# Designing a minibinder against plasmid-encoded fimbriae regulatory protein

The target is the plasmid-encoded fimbriae regulatory protein from Enterobacteriaceae.

Target sequence: MSESIVTKIISIVQERQNMDDGAPVKTRDIADAAGLSIYQVRLYLEQLHDVGVLEKVNAGKGVPGLWRLL

Starting binder sequence: SRAELRRRLERLYREAARILASGELSAEQYRRIFRRFEAYEPDLGITSVERVVHPDGDVSYVFNGETVYEDNAFDYLLARLRRARARLAQ

Predicted structure:
Amino acid sequence: MSESIVTKIISIVQERQNMDDGAPVKTRDIADAAGLSIYQVRLYLEQLHDVGVLEKVNAGKGVPGLWRLL
Amino acid sequence: SRAELRRRLERLYREAARILASGELSAEQYRRIFRRFEAYEPDLGITSVERVVHPDGDVSYVFNGETVYEDNAFDYLLARLRRARARLAQ
Repeated sequence: MSESIVTKIISIVQERQNMDDGAPVKTRDIADAAGLSIYQVRLYLEQLHDVGVLEKVNAGKGVPGLWRLL
Repeated sequence: SRAELRRRLERLYREAARILASGELSAEQYRRIFRRFEAYEPDLGITSVERVVHPDGDVSYVFNGETVYEDNAFDYLLARLRRARARLAQ
């Protein structure tokens, strides 16, 4: 069974949160770990946020995008 | 002309969409897309741009004095492009 990009991204966020006491994860860190561009990852993260899988911890465009599994 | 501006903005939007669909946007490619938006900055209402590198290596852009973190910059520009397209659409 092939791992989807979405499954890979969720696994990365989960693993990073497990290592950091549940701290939210930067978009750039997820992109680097997934081997994807920061823009491509952002699109997946927004889709996951829209369906309730992730929360977007920050709201401002002037701060790093931070994401956490719900 | 209104029709010419609409064609330019549609072309930019299609190019951005094509590049995004490739799934291979390196940091350099992201900057190249940004430079294409610079060609349309007056049409998008952007009169100043600054690029800021933070101590941790992250990047922000300052558009008309408004700070936008790197992972938000393309969405910011697309939102402005979408508004310009909407004004000219029909």

All structures and binding effects described here are computed predictions, not experimental findings.

## Trial 1: Tyr30Glu

In which direction is Tyr30Glu predicted to push binding?

Prediction: Nowhere; it stays about level. In the binder's second helix, Tyr30 has no consistent contact with the target, whereas Glu30 rests against target Tyr39. The added contact brings no clear benefit, so the starting design remains the parent sequence, on which the next change is made.

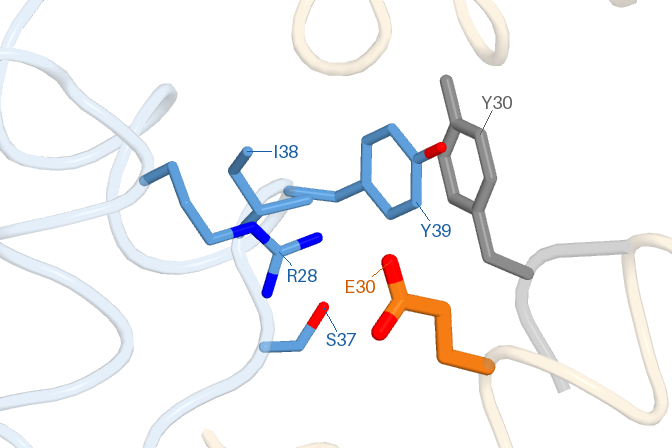
Tyr30Glu, with the old side chain in gray, the new one in orange, and target Arg28, Ser37, Ile38 and Tyr39 in blue. Each close-up shows one of several predicted models, with close polar atoms joined by dashes; some don't hold up in repeat predictions, and the text doesn't count them.

## Trial 2: Asp75Phe

In short, what is the expected effect of Asp75Phe on binding?

Prediction: It is expected to have little effect. Asp75, in the binder's third helix, only grazes target Arg42. The larger phenylalanine lies against that arginine, but gives up a negative charge near a positive residue. The change is not kept.

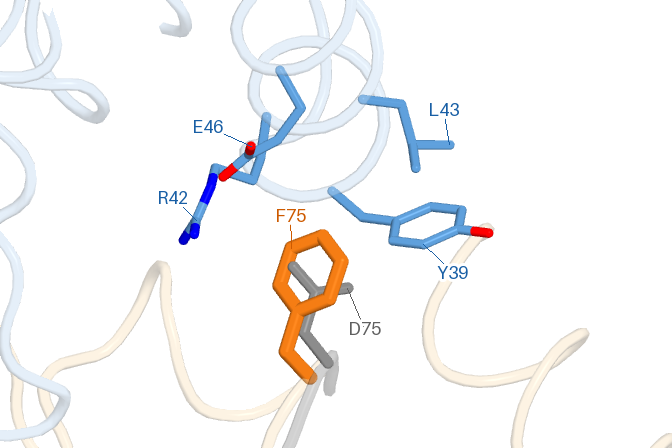
Asp75Phe beside target Tyr39, Arg42, Leu43 and Glu46.

## Trial 3: Leu20Asp, Asn72Asp and Ala73Pro

Are Leu20Asp, Asn72Asp and Ala73Pro tolerated together without loss of predicted affinity?

Prediction: No, affinity is expected to fall, and the parent sequence stands. Leu20, in the binder's first helix, originally touches target Tyr39. In its third helix, Asn72 hydrogen-bonds to target Arg42 and the backbone of target Lys61, while Ala73 has no stable contact. The variant cannot be placed reliably on the target. Proline may disturb the helix, but no change can be blamed individually.

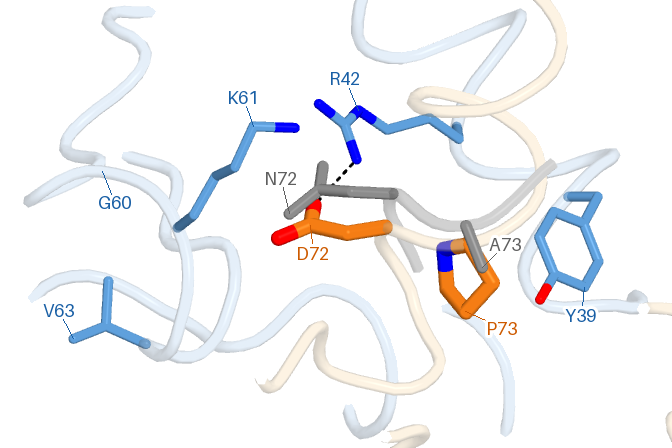
Asn72Asp and Ala73Pro with target Tyr39, Arg42, Lys61 and Val63.

## Trial 4: Glu24Phe

Is Glu24Phe bad news for predicted binding?

Prediction: No, neither good nor bad. Glu24 sits in a binder loop without a regular partner, and phenylalanine there reaches the hydrophobic target Ile5. Binder Leu25 also gains a backbone hydrogen bond to target Gln40, and binder Tyr30 meets target Ser37. These additions yield no clear advantage, and the change is set aside.

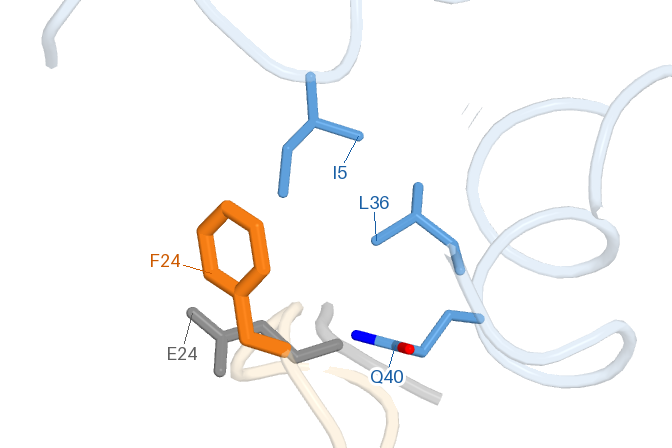
Glu24Phe with target Ile5, Leu36 and Gln40, the old binder superimposed on the new pose.

## Trial 5: Pro42Ala

Which way does Pro42Ala move modelled binding?

Prediction: Upward. Neither residue at this position in the binder's second helix holds a contact with the target, although binder Ala27 now touches target Ser37. Alanine suits a helix better than proline, so the benefit may come indirectly through the binder's shape or stability. Pro42Ala joins the parent sequence.

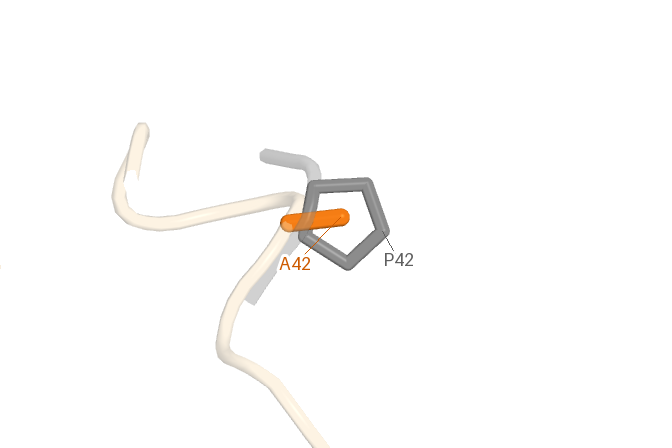
Pro42Ala, with the old binder superimposed on the new pose and no target residue near enough to draw.

## Trial 6: Glu70Asp

What effect on binding is expected from Glu70Asp?

Prediction: Essentially none. Glu70, in the binder's third helix, forms a salt bridge with target Arg28 and lies against target Ile38 and Tyr39. The shorter aspartate loses Tyr39 but keeps the rest, suggesting that either acid serves. Elsewhere, binder Tyr30 meets target Ser37, and binder Asn72 loses its hydrogen bond to the backbone of target Lys61. Glu70 stays.

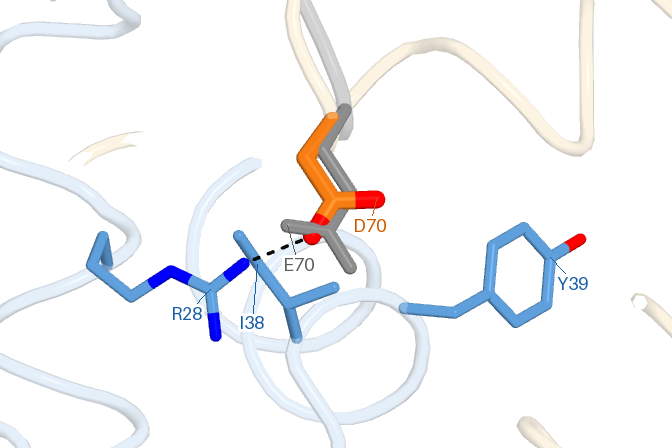
Glu70Asp beside target Arg28, Ile38 and Tyr39.

## Trial 7: Gly57Asp

Can the binder accept Gly57Asp without losing predicted affinity?

Prediction: Yes, computed affinity is about unchanged. Gly57, in the binder's second strand, makes a backbone hydrogen bond to target Arg28, while aspartate makes no lasting contact. That bond therefore appears dispensable. The parent sequence keeps glycine.

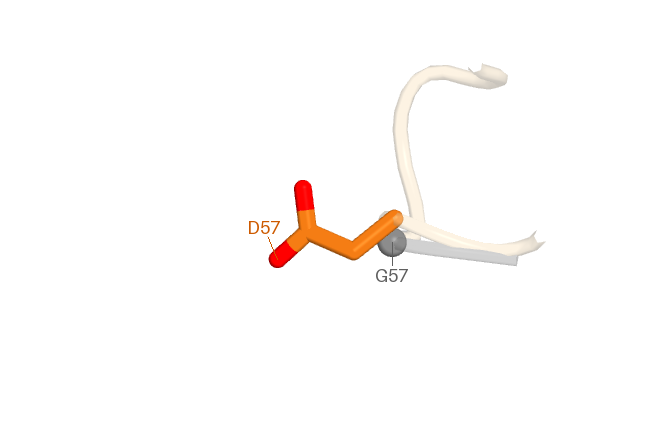
Gly57Asp, with no target residue close enough to show.

## Trial 8: Tyr69Thr

Does Tyr69Thr spell bad news for modelled binding?

Prediction: Yes, very bad news. Tyr69, in the binder's third strand, pairs backbone to backbone with target Lys61 and covers Gly62, Val63 and Pro64 in the same target loop. With threonine, no dependable binding arrangement emerges. Its small side chain probably cannot replace the ring's broad surface. Tyr69 is retained.

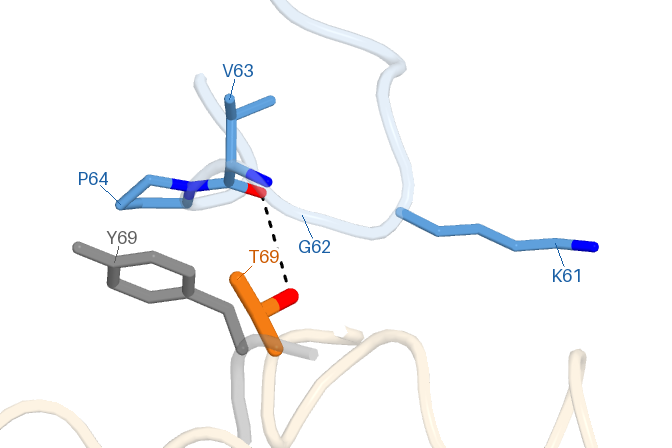
Tyr69Thr beside target Lys61, Gly62, Val63 and Pro64.

## Trial 9: Leu25Thr, Val68Glu and Phe74Met

In which direction do Leu25Thr, Val68Glu and Phe74Met push predicted binding?

Prediction: Sharply downward, so none is kept. In the parent sequence, loop residue Leu25 brushes target Ser37 and Gln40, strand residue Val68 touches target Lys61, and helix residue Phe74 leans on target Tyr39. The variant's position on the target is uncertain. Loss of hydrophobic packing is a plausible cause, but the changes' separate effects are unknown.

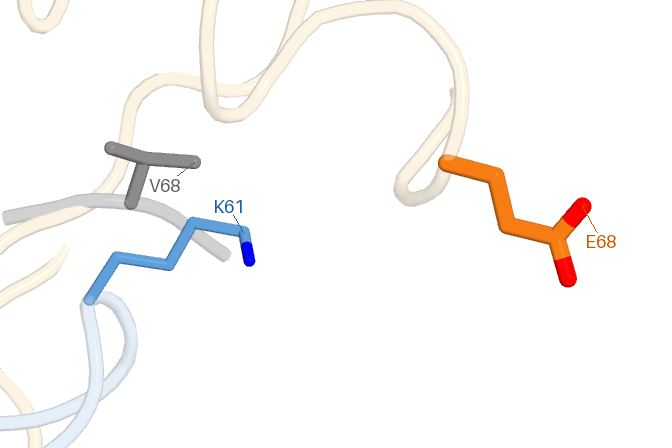
Val68Glu with target Lys61, the variant superimposed on the earlier design's pose.

## Trial 10: Glu70Phe

Briefly, what is Glu70Phe expected to do to binding?

Prediction: It is expected to diminish binding greatly. Phenylalanine cannot reproduce the glutamate's salt bridge with target Arg28, and the variant finds no convincing placement. Since aspartate is tolerated here, this helix position seems to need a negative charge, to lack room for a ring, or both. The parent sequence keeps Glu70.

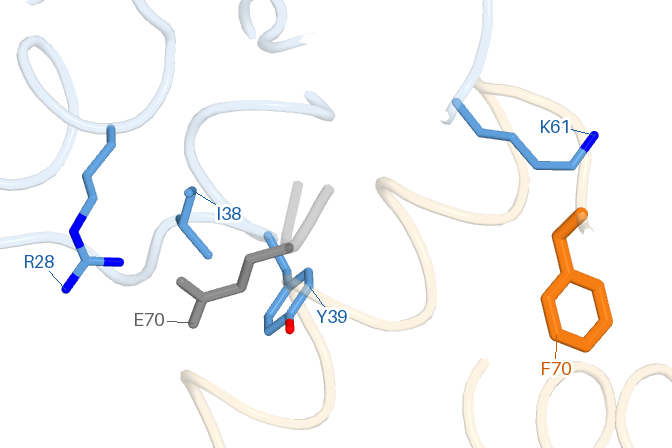
Glu70Phe with target Arg28, Ile38, Tyr39 and Lys61, the variant superimposed on the earlier design's pose.

## Trial 11: Val68Gln

Is Val68Gln tolerated without loss of modelled affinity?

Prediction: Yes, with little difference either way. Glutamine gives up the valine's contact with target Lys61, while neighboring binder Thr67 meets target Gly62. The hydrogen bonds from binder Tyr69 to target Lys61 and from binder Asn72 to target Arg42 disappear, as does binder Ala27's contact with target Ser37. The contacts do not explain why this costs so little. Val68 stays.

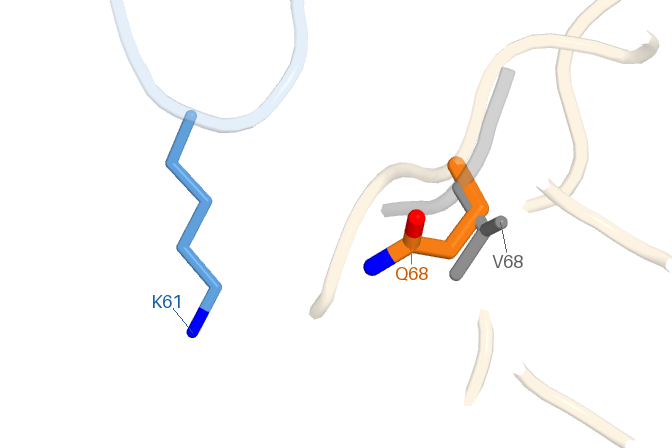
Val68Gln beside target Lys61.

## Trial 12: Arg80Ala

Would Arg80Ala be bad news for computed binding?

Prediction: No, nor is it good news. Position 80 lies further along the binder's third helix, where neither arginine nor alanine engages the target steadily. The long, charged side chain apparently contributes little to the interface. The parent sequence is unchanged.

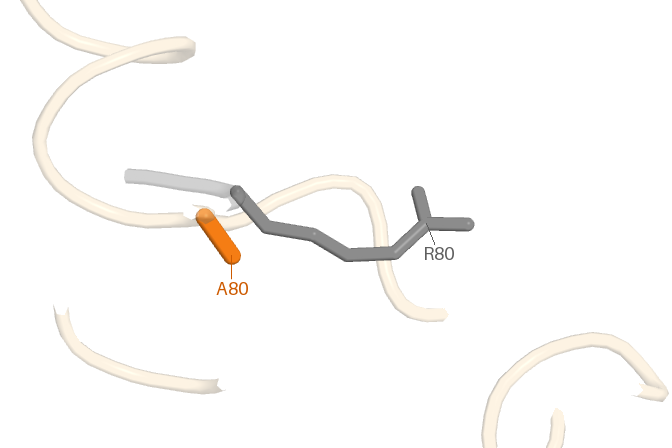
Arg80Ala, with no target residue within drawing range.

## Trial 13: Tyr30Glu, Tyr69Phe and Asn72Asp

Which way are Tyr30Glu, Tyr69Phe and Asn72Asp predicted to move binding?

Prediction: Downward, and the set is dropped. Binder position 30 trades target Tyr39 for Ser37. Binder Phe69 still covers target Gly62 to Pro64 but lacks the backbone bond to Lys61. Binder Asp72 loses the asparagine's hydrogen bonds and only skims target Arg42 and Lys56.

Binder Thr67 gains target Gly62, but binder Val68 and Tyr76 leave target Lys61, and binder Ala27 leaves target Ser37. A looser hold on the target's Lys61 loop may explain the decline, though no single change is isolated.

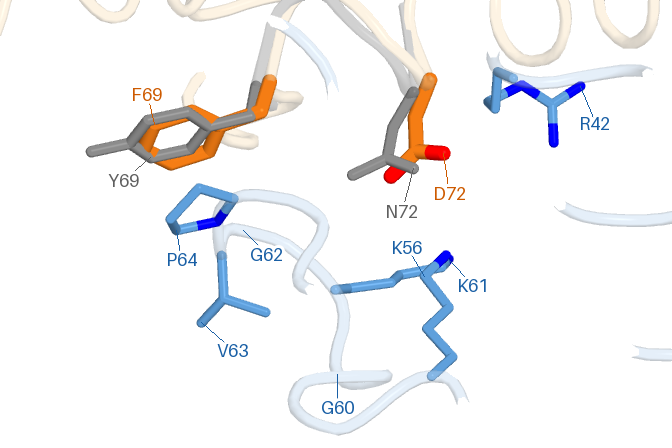
Tyr69Phe and Asn72Asp with target Arg42, Lys56 and Gly60 through Pro64.

## Trial 14: Asp75Phe

What is the expected effect of Asp75Phe on binding with the current parent sequence?

Prediction: It is expected to enhance binding. Here binder Asp75 forms a salt bridge with target Arg42. Phenylalanine instead lies against both target Arg42 and Glu46, whose side chains offer hydrocarbon surface below their charged tips. Binder Asp58 gains a salt bridge to target Arg28, and binder Glu70 a hydrogen bond to target Tyr39. Binder Ala27 and Phe74 release target Ser37 and Tyr39, respectively.

The same change is neutral in trial 2, before Pro42Ala, suggesting that its value depends on how the rest of the binder positions the ring. Asp75Phe is carried forward.

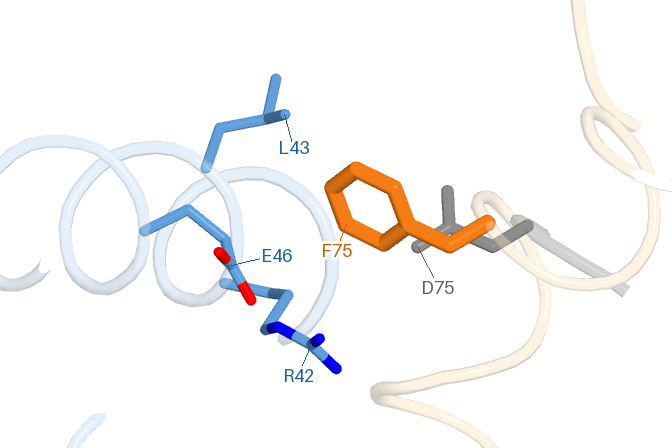
Asp75Phe beside target Arg42, Leu43 and Glu46.

## Trial 15: Glu28Asp, Phe34Leu and Asn72Asp

Does predicted affinity hold up under Glu28Asp, Phe34Leu and Asn72Asp?

Prediction: No, modelled affinity declines. In the binder's second helix, position 28 has no steady partner before or after, and Leu34 loses the phenylalanine's contact with target Tyr39. Binder Asp72 exchanges hydrogen bonds for salt bridges with target Arg42 and Lys56.

The binder also shifts, making new contacts with target Tyr39, Gln40 and Gly62, while its Asp56 and Asp58 lose their salt bridges to target Lys26. The losses may outweigh the gains. The parent sequence stands.

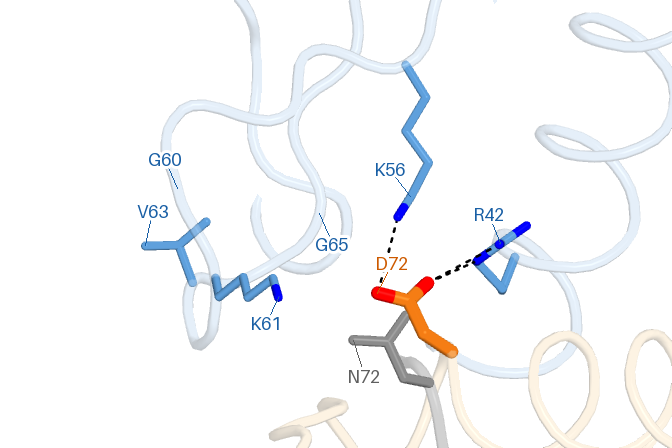
Asn72Asp with target Arg42, Lys56, Lys61, Val63 and Gly65.

## Trial 16: Leu20Arg, Tyr30Glu and Asn72Asp

Are Leu20Arg, Tyr30Glu and Asn72Asp bad news for predicted binding?

Prediction: No, they are very good news, and all are kept. Binder Leu20 hardly reaches target Leu43, whereas the long, positive Arg20 forms a salt bridge with target Glu46. Binder Glu30 gives up the tyrosine's contact with target Leu43 and its bond to the backbone of target Tyr39, but stays against Tyr39 and hydrogen-bonds to target Ser37. Binder Asp72 replaces hydrogen bonds to target Arg42, Lys61 and Val63 with salt bridges to Arg42 and Lys56.

Binder Ser22 and Gly23 add backbone hydrogen bonds to target Gln47 and Gln40, respectively, and binder Thr67 meets target Gly62. Meanwhile, binder Glu66, Val68 and Tyr69 lose contacts with target Lys61.

Arg20 is a tempting explanation, since the other two changes appear together in a losing set. However, that set includes Tyr69Phe and lacks Asp75Phe, so the credit belongs to the combination.

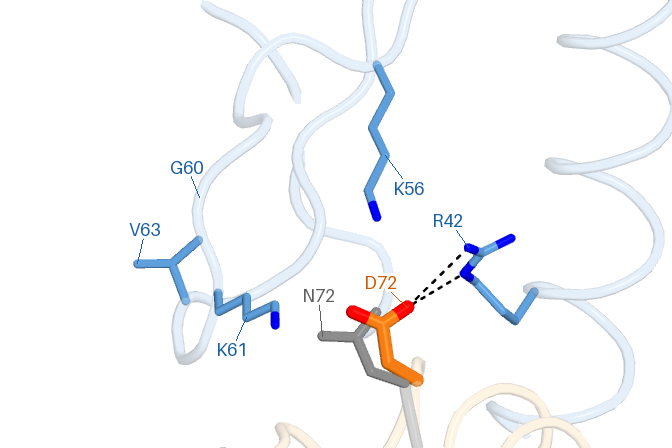
Asn72Asp with target Arg42, Lys56, Gly60, Lys61 and Val63.

## The design with Leu20Arg, Tyr30Glu, Pro42Ala, Asn72Asp and Asp75Phe

Trial 16 gives the best design overall, with a confidently modelled interface and far better predicted binding than the start.

Final sequence: SRAELRRRLERLYREAARIRASGELSAEQERRIFRRFEAYEADLGITSVERVVHPDGDVSYVFNGETVYEDDAFFYLLARLRRARARLAQ

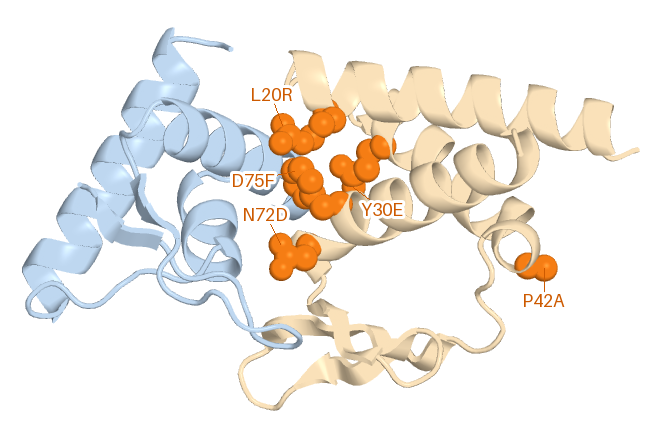
The whole final complex, with the target in pale blue, the binder in pale orange and side chains that differ from the start as orange spheres.

## What this target wants from a binder

The predictions favor acidic side chains facing the target's basic residues: binder Asp56 and Asp58 at target Lys26, binder Asp58 and Glu70 at target Arg28, and binder Asp72 at target Arg42 and Lys56. Asp72 also appears in losing combinations, so its context seems to matter. Binder Asp71 adds hydrogen bonds to target Thr27 and Gly65, while positive binder Arg20 pairs with target Glu46.

They also favor aromatic packing: binder Tyr69 over target Gly62 to Pro64, and binder Phe34, Phe74 and Phe75 along the target helix spanning Tyr39 to Glu46. Binder residues 22 to 25 and Glu30 supply hydrogen bonds on and beside that helix. Away from the interface, alanine is preferred to proline at binder position 42.

Above all, the predictions favor keeping a ring at binder position 69 and an acid at 70, and avoiding threonine at the former and phenylalanine at the latter.